# A nanobody against a sigma 54 modulation protein

Our target is the sigma 54 modulation protein / S30EA ribosomal protein from Pirellulaceae: MMLSTHFGNLEASPSVRSDVEDLLLAAVDRFRSRVRTVKVSVRDVNGPRGGIDKKCRCVVHLKKMAPIVIEDADQNYRNLFNRVAERVSYTLSQKVDRVQKKSRSKKSKGKSSELANRSPA

Our starting nanobody is: QVQLQESGGGLVQPGGSLRLSCAASGSISSFQAVGWYRQPPGKQREWVATIVKDDDKFYADSVKGRFAISRDNAKNTVYLQMNDLKPEDTAVYYCNAINPEEESWGQGTQVTVSS

Predicted complex (target, then binder):
């Protein structure tokens, strides 16, 4: 598993870089056997008066599934990175649970033909 | 709600090429990811390729080096160039688009690789 981080401006401190890397490695750790790469892009967008002016994009490349893409913004790096890491972890667990449920459903097949109602929700 | 329409499927001999198109009713540049899935006969739908908003491209191992995903934002269209086609590539191919709030699917286009 490879992690790369890119900061779109030159002002990111080593501790900010270390923080996002540690959070994202922890976020994917339980599923590291399914993860190929984690690419994190962080940039400071021009906010007019210190509003939401930091953006983080995380792309998780998986072995046999479509990549996970999480993008978020905040005025505070700590809040931003924590929220991105939480969303990465949650999304990754959802994808794995769907695959595991499909695998069990094939093996224990009995009623998969029951029509799931196609309600709009 | 974005609508997606695939086209470009057909019958082709092994070793041949096809280009699939996925036309979107809205701007594809706003989606976090747009990609292709396929469903082989009697099998579950499987991921094929994805292009993300910053233009990074990802491929399943079975198609890497043979398939190429691209997009044309002006035409709101995503393409899948399929080269060196093999019988195991036979499937219905579906376009998929994702943003944070919704996931959209096309109706599919049949690709058949047979001699």
């Amino acid at each position: 598993m490879m992690l790369s981080t890119h900061f779109g401006n030159l002002e990111a401190s080593p501790s900010v870089r270390s923080d996002v890397e540690d959070l994202l490695l922890a976020a994917v750790d339980r599923f590291r056997s399914r993860v190929r790469t984690v690419k994190v892009s962080v940039r400071d967008v021009n906010g007019p008066r210190g509003g939401i002016d930091k953006k983080c994009r995380c792309v998780v490349h998986l072995k046999k599934m479509a990549p996970i893409v999480i993008e978020d913004a905040d005025q505070n790096y700590r809040n931003l990175f924590n929220r991105v890491a939480e969303r990465v972890s949650y999304t990754l667990s959802q994808k794995v649970d769907r695959v595991q449920k499909k695998s069990r459903s094939k093996k224990s097949k009995g009623k998969s033909s029951e029509l799931a109602n196609r309600s709009p929700a | 709600q974005v609508q997606l329409q695939e086209s470009g499927g057909g019958l082709v001999q092994p070793g041949g090429s096809l280009r699939l198109s996925c036309a979107a009713s809205g701007s594809i540049s706003s989606f976090q990811a747009v990609g292709w899935y396929r469903q082989p006969p009697g099998k579950q739908r499987e991921w094929v390729a994805t292009i993300v908003k910053d233009d990074d491209k990802f491929y399943a191992d079975s198609v890497k080096g043979r398939f190429a995903i691209s997009r044309d934002n002006a035409k709101n269209t995503v393409y899948l160039q399929m080269n060196d086609l093999k019988p195991e590539d036979t499937a219905v191919y579906y376009c998929n688009a994702i943003n944070p709030e919704e996931e959209s699917w096309g109706q599919g286009t049949q690709v058949t690789v047979s001699s």

The site spans target strands carrying Arg36, Arg57, Val59, His61, Val69 and Glu71, and a loop running through Met65, Ala66 and Pro67. The nanobody meets it mainly with CDR2, helped by CDR1 and the framework. Residues are numbered sequentially along each chain, without an antibody numbering scheme. Every structure and outcome here is computed, and none is measured.

## 1. Positions 50 and 54

We begin in the binder's CDR2, with serine in place of Thr50 and leucine in place of Asp54. Thr50 rests against target Pro67, and Asp54 forms a salt bridge with target Arg57.

The variant scores below the starting design. Ser50 still meets Pro67, Leu54 lies against Arg57, and the repositioned binder gains a backbone hydrogen bond between its Lys53 and Arg57. Losing the salt bridge may matter, but neither mutation is isolated.

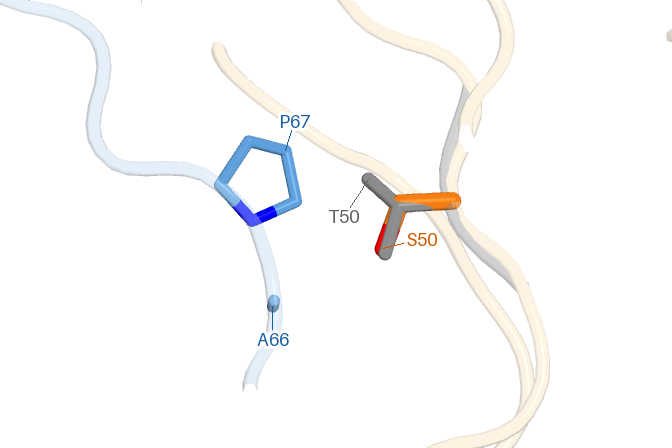
Serine in place of Thr50 near target Ala66 and Pro67, with the old binder laid onto the new pose (old side chain gray, new orange, target blue). In every panel, a dashed line is a polar contact in that particular model; only those that persist from model to model count as bonds in the text.

## 2. Position 54

Next comes threonine in place of Asp54, the partner of target Arg57.

This is predicted to be very damaging, and the binder can no longer be placed reliably. The starting design may depend on that charge pair.

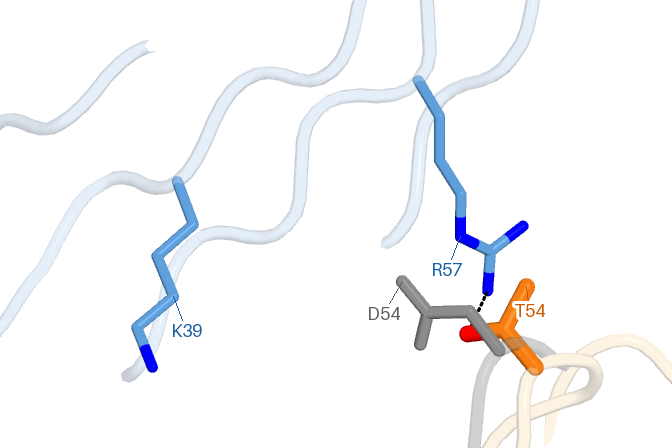
Threonine in place of Asp54, with target Lys39 and Arg57.

## 3. Position 56

Now we put serine in place of Asp56, a CDR2 residue salt-bridged to target Lys39.

The modelled interaction gets weaker. The binder moves and Ser56 only grazes Lys39, so the short, neutral side chain probably gives up a useful attraction.

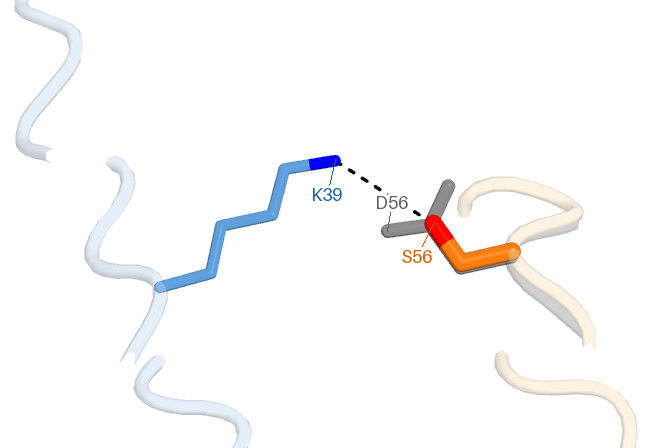
Serine in place of Asp56, with target Lys39.

## 4. Position 52

Here alanine stands in place of Val52, which sits in CDR2 against target Val69.

The mutation is predicted to be harmful. In an altered pose, Ala52 loses Val69 and just brushes Arg57. A lone methyl group seems too small to reach the hydrophobic surface.

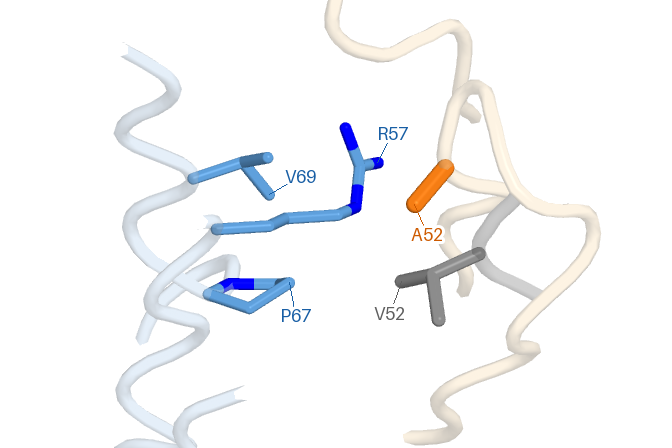
Alanine in place of Val52, with target Arg57, Pro67 and Val69.

## 5. Positions 52 and 58

Consider tryptophan in place of Val52, with leucine in place of Phe58. Val52 touches target Val69, while Phe58, also in CDR2, covers Val59, His61 and Pro67.

The pair scores far below the starting design and yields no trustworthy complex. Crowding by tryptophan or loss of phenylalanine's broad ring could each be responsible.

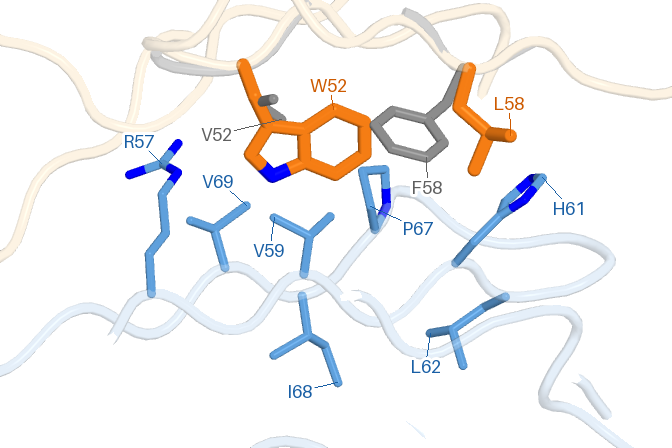
Tryptophan in place of Val52 and leucine in place of Phe58, laid onto the earlier pose, with target residues including Val59, His61, Pro67 and Val69.

## 6. Position 52

What about isoleucine in place of Val52, the neighbor of target Val69?

The modelled interaction gets stronger, and this becomes the working design. As the binder resettles, Ile52 reaches both Val59 and Val69. Its extra carbon likely fills more of the hydrophobic patch while preserving valine's branching.

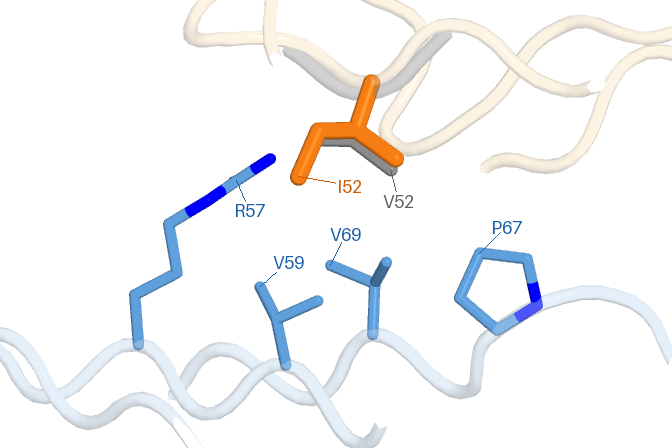
Isoleucine in place of Val52, with target Arg57, Val59, Pro67 and Val69.

## 7. Positions 50 and 52

We try proline in place of Thr50, which contacts target Pro67, and valine in place of Ile52, which spans Val59 and Val69.

The combination is predicted to be severely damaging, leaving the binding mode uncertain. This is simply the starting sequence plus Pro50, which implicates proline. Its rigid ring and missing backbone hydrogen may distort the strand leading into CDR2.

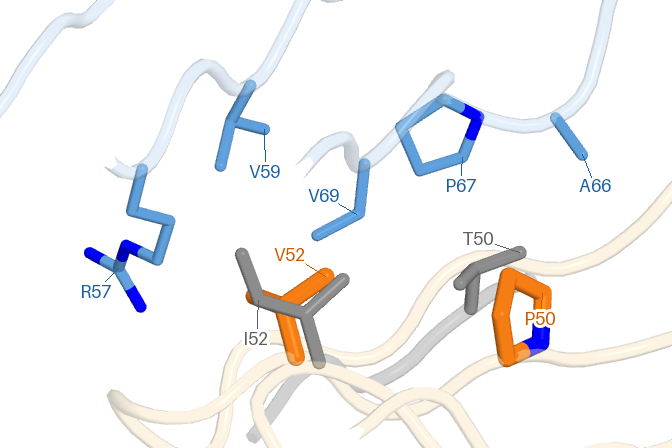
Proline in place of Thr50 and valine in place of Ile52, with target residues including Val59, Pro67 and Val69.

## 8. Positions 32 and 56

This variant has leucine in place of Gln32 and glutamate in place of Asp56. In the working design, CDR1's Gln32 only skims target Arg57, Val69 and Glu71, while Asp56 pairs with Lys39.

The pair is predicted to be tolerated, with no clear gain, so we keep neither. Leu32 settles against Val69 and Glu71, and Glu56 preserves the salt bridge. The pose also brings binder Lys53 near Arg57, where repulsion may offset the closer fit.

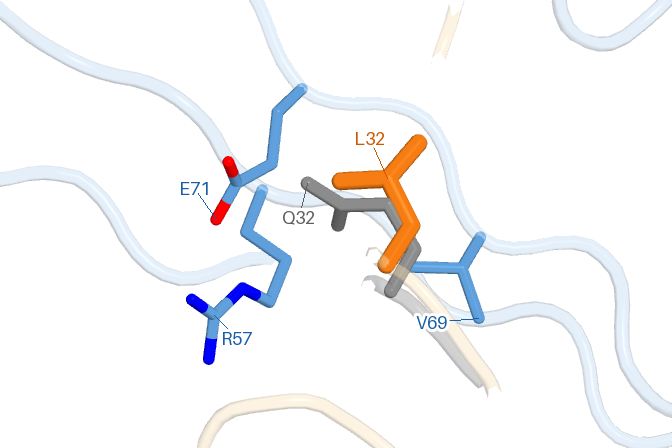
Leucine in place of Gln32, with target Arg57, Val69 and Glu71.

## 9. Positions 52 and 56

Take threonine in place of Ile52 and asparagine in place of Asp56, which contact the target's two valines and Lys39, respectively.

The modelled interaction gets much weaker, with no dependable placement. A hydroxyl enters a hydrophobic position and a charge disappears; either could contribute.

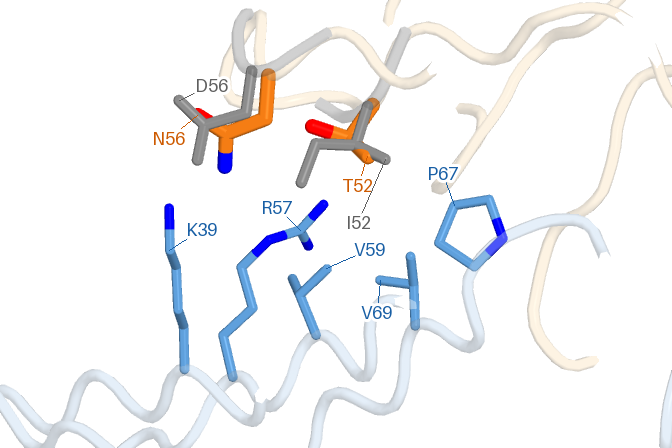
Threonine in place of Ile52 and asparagine in place of Asp56, with target residues including Lys39, Val59 and Val69.

## 10. Position 102

In CDR3, we put serine in place of Glu102, which makes no consistent target contact.

The mutation is predicted to be harmless but unhelpful, and the working design stays. Although the pose changes, Ser102 also finds no lasting partner, which probably explains the indifference.

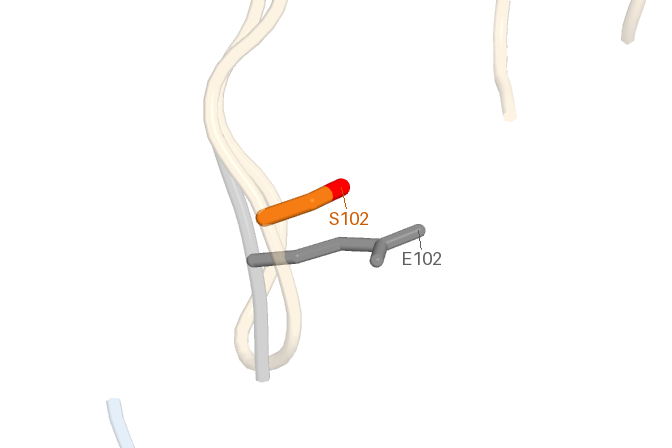
Serine in place of Glu102, with no target residue close enough to draw.

## 11. Positions 54 and 58

Here we have isoleucine in place of Asp54 and leucine in place of Phe58. Asp54 now only grazes target Arg57, while Phe58 still covers Val59, His61 and Pro67.

The variant scores far below the working design, and its position on the target is unresolved. Leu58 has appeared in two such variants, casting suspicion on the lost ring, though it is never tested alone.

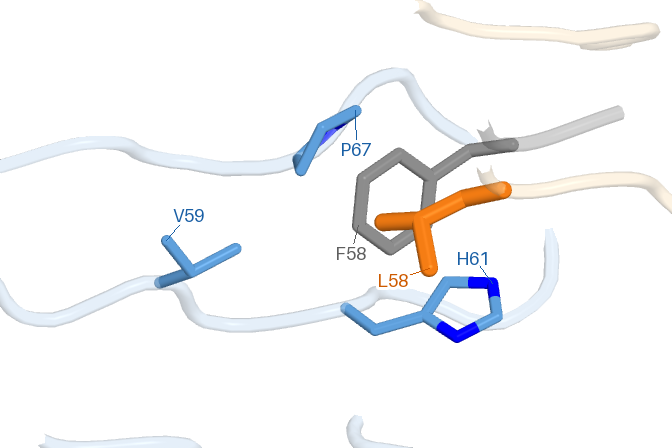
Leucine in place of Phe58, with target Val59, His61 and Pro67.

## 12. Position 54

Now take just leucine in place of Asp54, which lightly touches target Arg57.

This is predicted to be harmful. Leu54 hardly reaches Arg57, although the binder adjusts and its Lys53 gains a backbone hydrogen bond to that arginine. Leucine may be poorly suited to such charged surroundings, but the contacts offer no clear explanation.

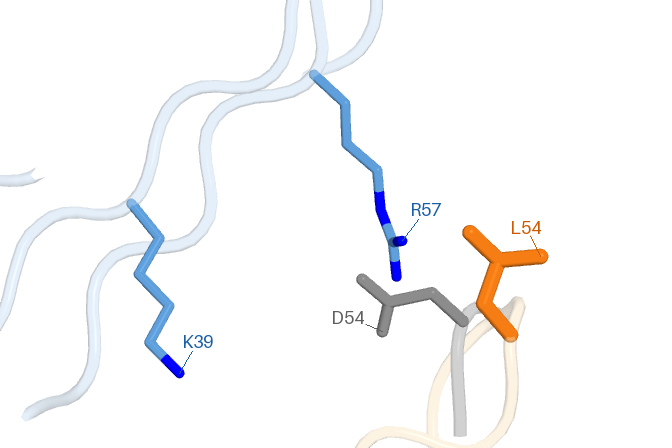
Leucine in place of Asp54, with target Lys39 and Arg57.

## 13. Position 32

We next isolate leucine in place of Gln32, which skims target Arg57, Val69 and Glu71.

The variant scores about level with the working design and is set aside. Leu32 again nestles against Val69 and Glu71, while the changed pose brings binder Lys53 against Arg57. Better packing and like-charge repulsion may cancel.

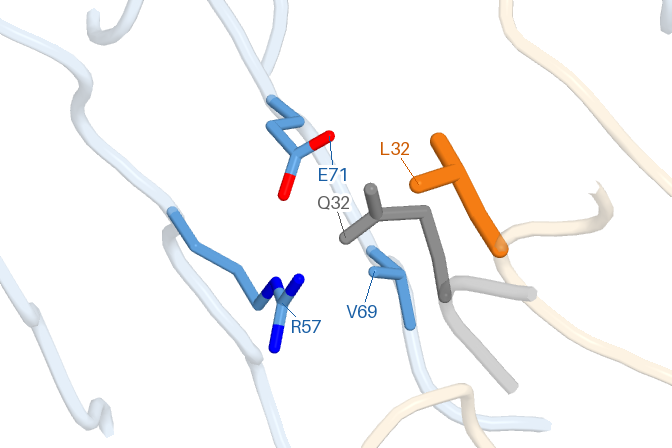
Leucine in place of Gln32, with target Arg57, Val69 and Glu71.

## 14. Positions 52 and 58

Suppose we put methionine in place of Ile52 and arginine in place of Phe58. The old residues together cover target Val59, His61, Pro67 and Val69.

A much weaker interaction is predicted, and no credible arrangement emerges. Methionine is more flexible than isoleucine, and arginine brings charge onto a largely nonpolar patch. We cannot separate their effects.

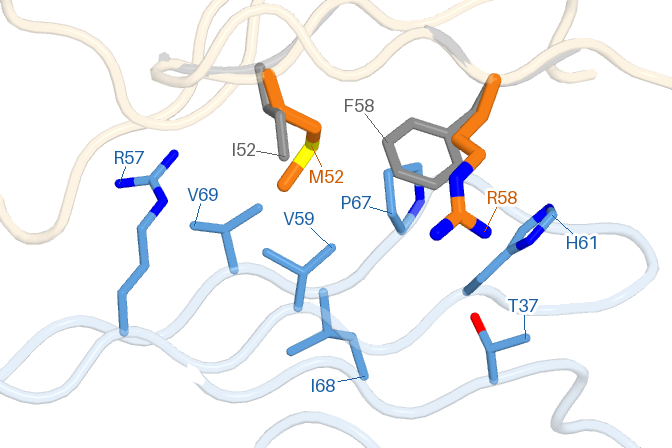
Methionine in place of Ile52 and arginine in place of Phe58, laid onto the earlier pose, with target residues including Val59, His61, Pro67 and Val69.

## 15. Positions 32 and 54

We combine leucine in place of Gln32 with threonine in place of Asp54. Both old residues lightly touch target Arg57, and Gln32 also skims Val69 and Glu71.

The pair is predicted to be advantageous, and both mutations enter the working design. The binder reseats, with Leu32 against Val69 and Glu71 and Thr54 against Arg57. Since Leu32 alone is neutral, threonine makes the difference here, despite being very damaging in variant 2. Perhaps, with Ile52 and Leu32 supplying hydrophobic contact, a compact neighbor for Arg57 serves better than a charge.

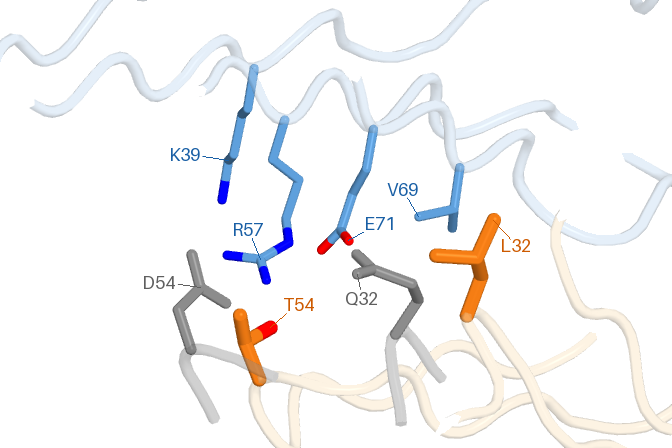
Leucine in place of Gln32 and threonine in place of Asp54, with target Lys39, Arg57, Val69 and Glu71.

## 16. Positions 32 and 54

Now we put alanine in place of Leu32, which lies against target Val69 and Glu71, and glutamate in place of Thr54, which contacts Arg57.

The variant scores far below the working design and is not kept. In the rearranged complex, Ala32 scarcely reaches Val69, Glu54 lies along Arg57 and forms a salt bridge, and binder Lys53 leans against Glu71. Lost leucine packing is a plausible cause, though glutamate could share responsibility despite its salt bridge.

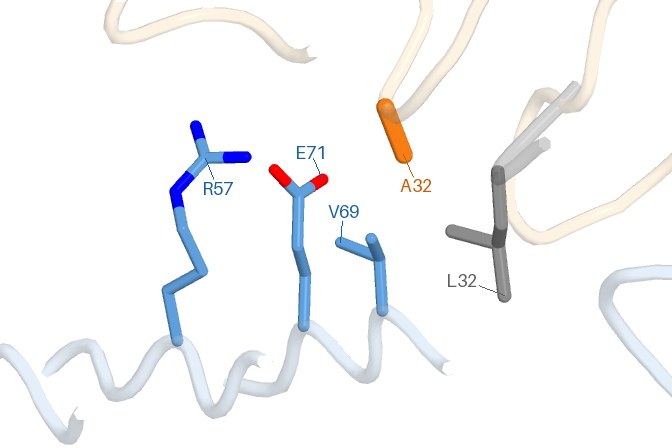
Alanine in place of Leu32, with target Arg57, Val69 and Glu71.

## What this target wants

The best design is variant 15, which carries Leu32, Ile52 and Thr54. It scores above the start, and its interface is predicted with moderate confidence.

Its sequence is: QVQLQESGGGLVQPGGSLRLSCAASGSISSFLAVGWYRQPPGKQREWVATIIKTDDKFYADSVKGRFAISRDNAKNTVYLQMNDLKPEDTAVYYCNAINPEEESWGQGTQVTVSS

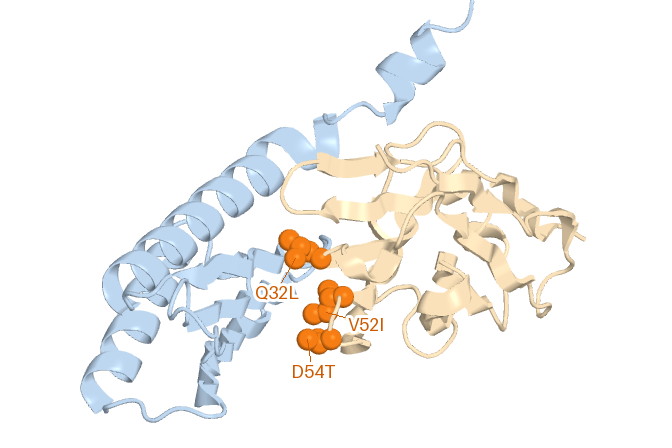
The whole final complex, with the target pale blue, the binder pale orange and side chains that differ from the start as orange spheres.

The predictions favor a hydrophobic center: binder Ile52 across target Val59 and Val69, Phe58 over Val59, His61 and Pro67, and Leu32 against Val69 and Glu71. Thr50 touches Pro67, and framework Trp47 covers the Met65 to Pro67 loop.

Around that center, binder Lys53 pairs with target Glu71, though close to the like-charged Lys55, and binder Asp61 pairs with target Arg36. These two binder residues, like Trp47, are never varied. An acid at binder position 56 is favored in earlier designs, although its bridge to Lys39 is not among the final contacts. Position 54 depends on context, favoring aspartate at the start and threonine alongside Leu32 and Ile52.

The predictions argue against proline at 50, alanine at 52, leucine at 54 and serine at 56. Replacing Phe58, shrinking Leu32, or putting tryptophan, threonine or methionine at 52 also looks risky, though that evidence comes only from paired mutations.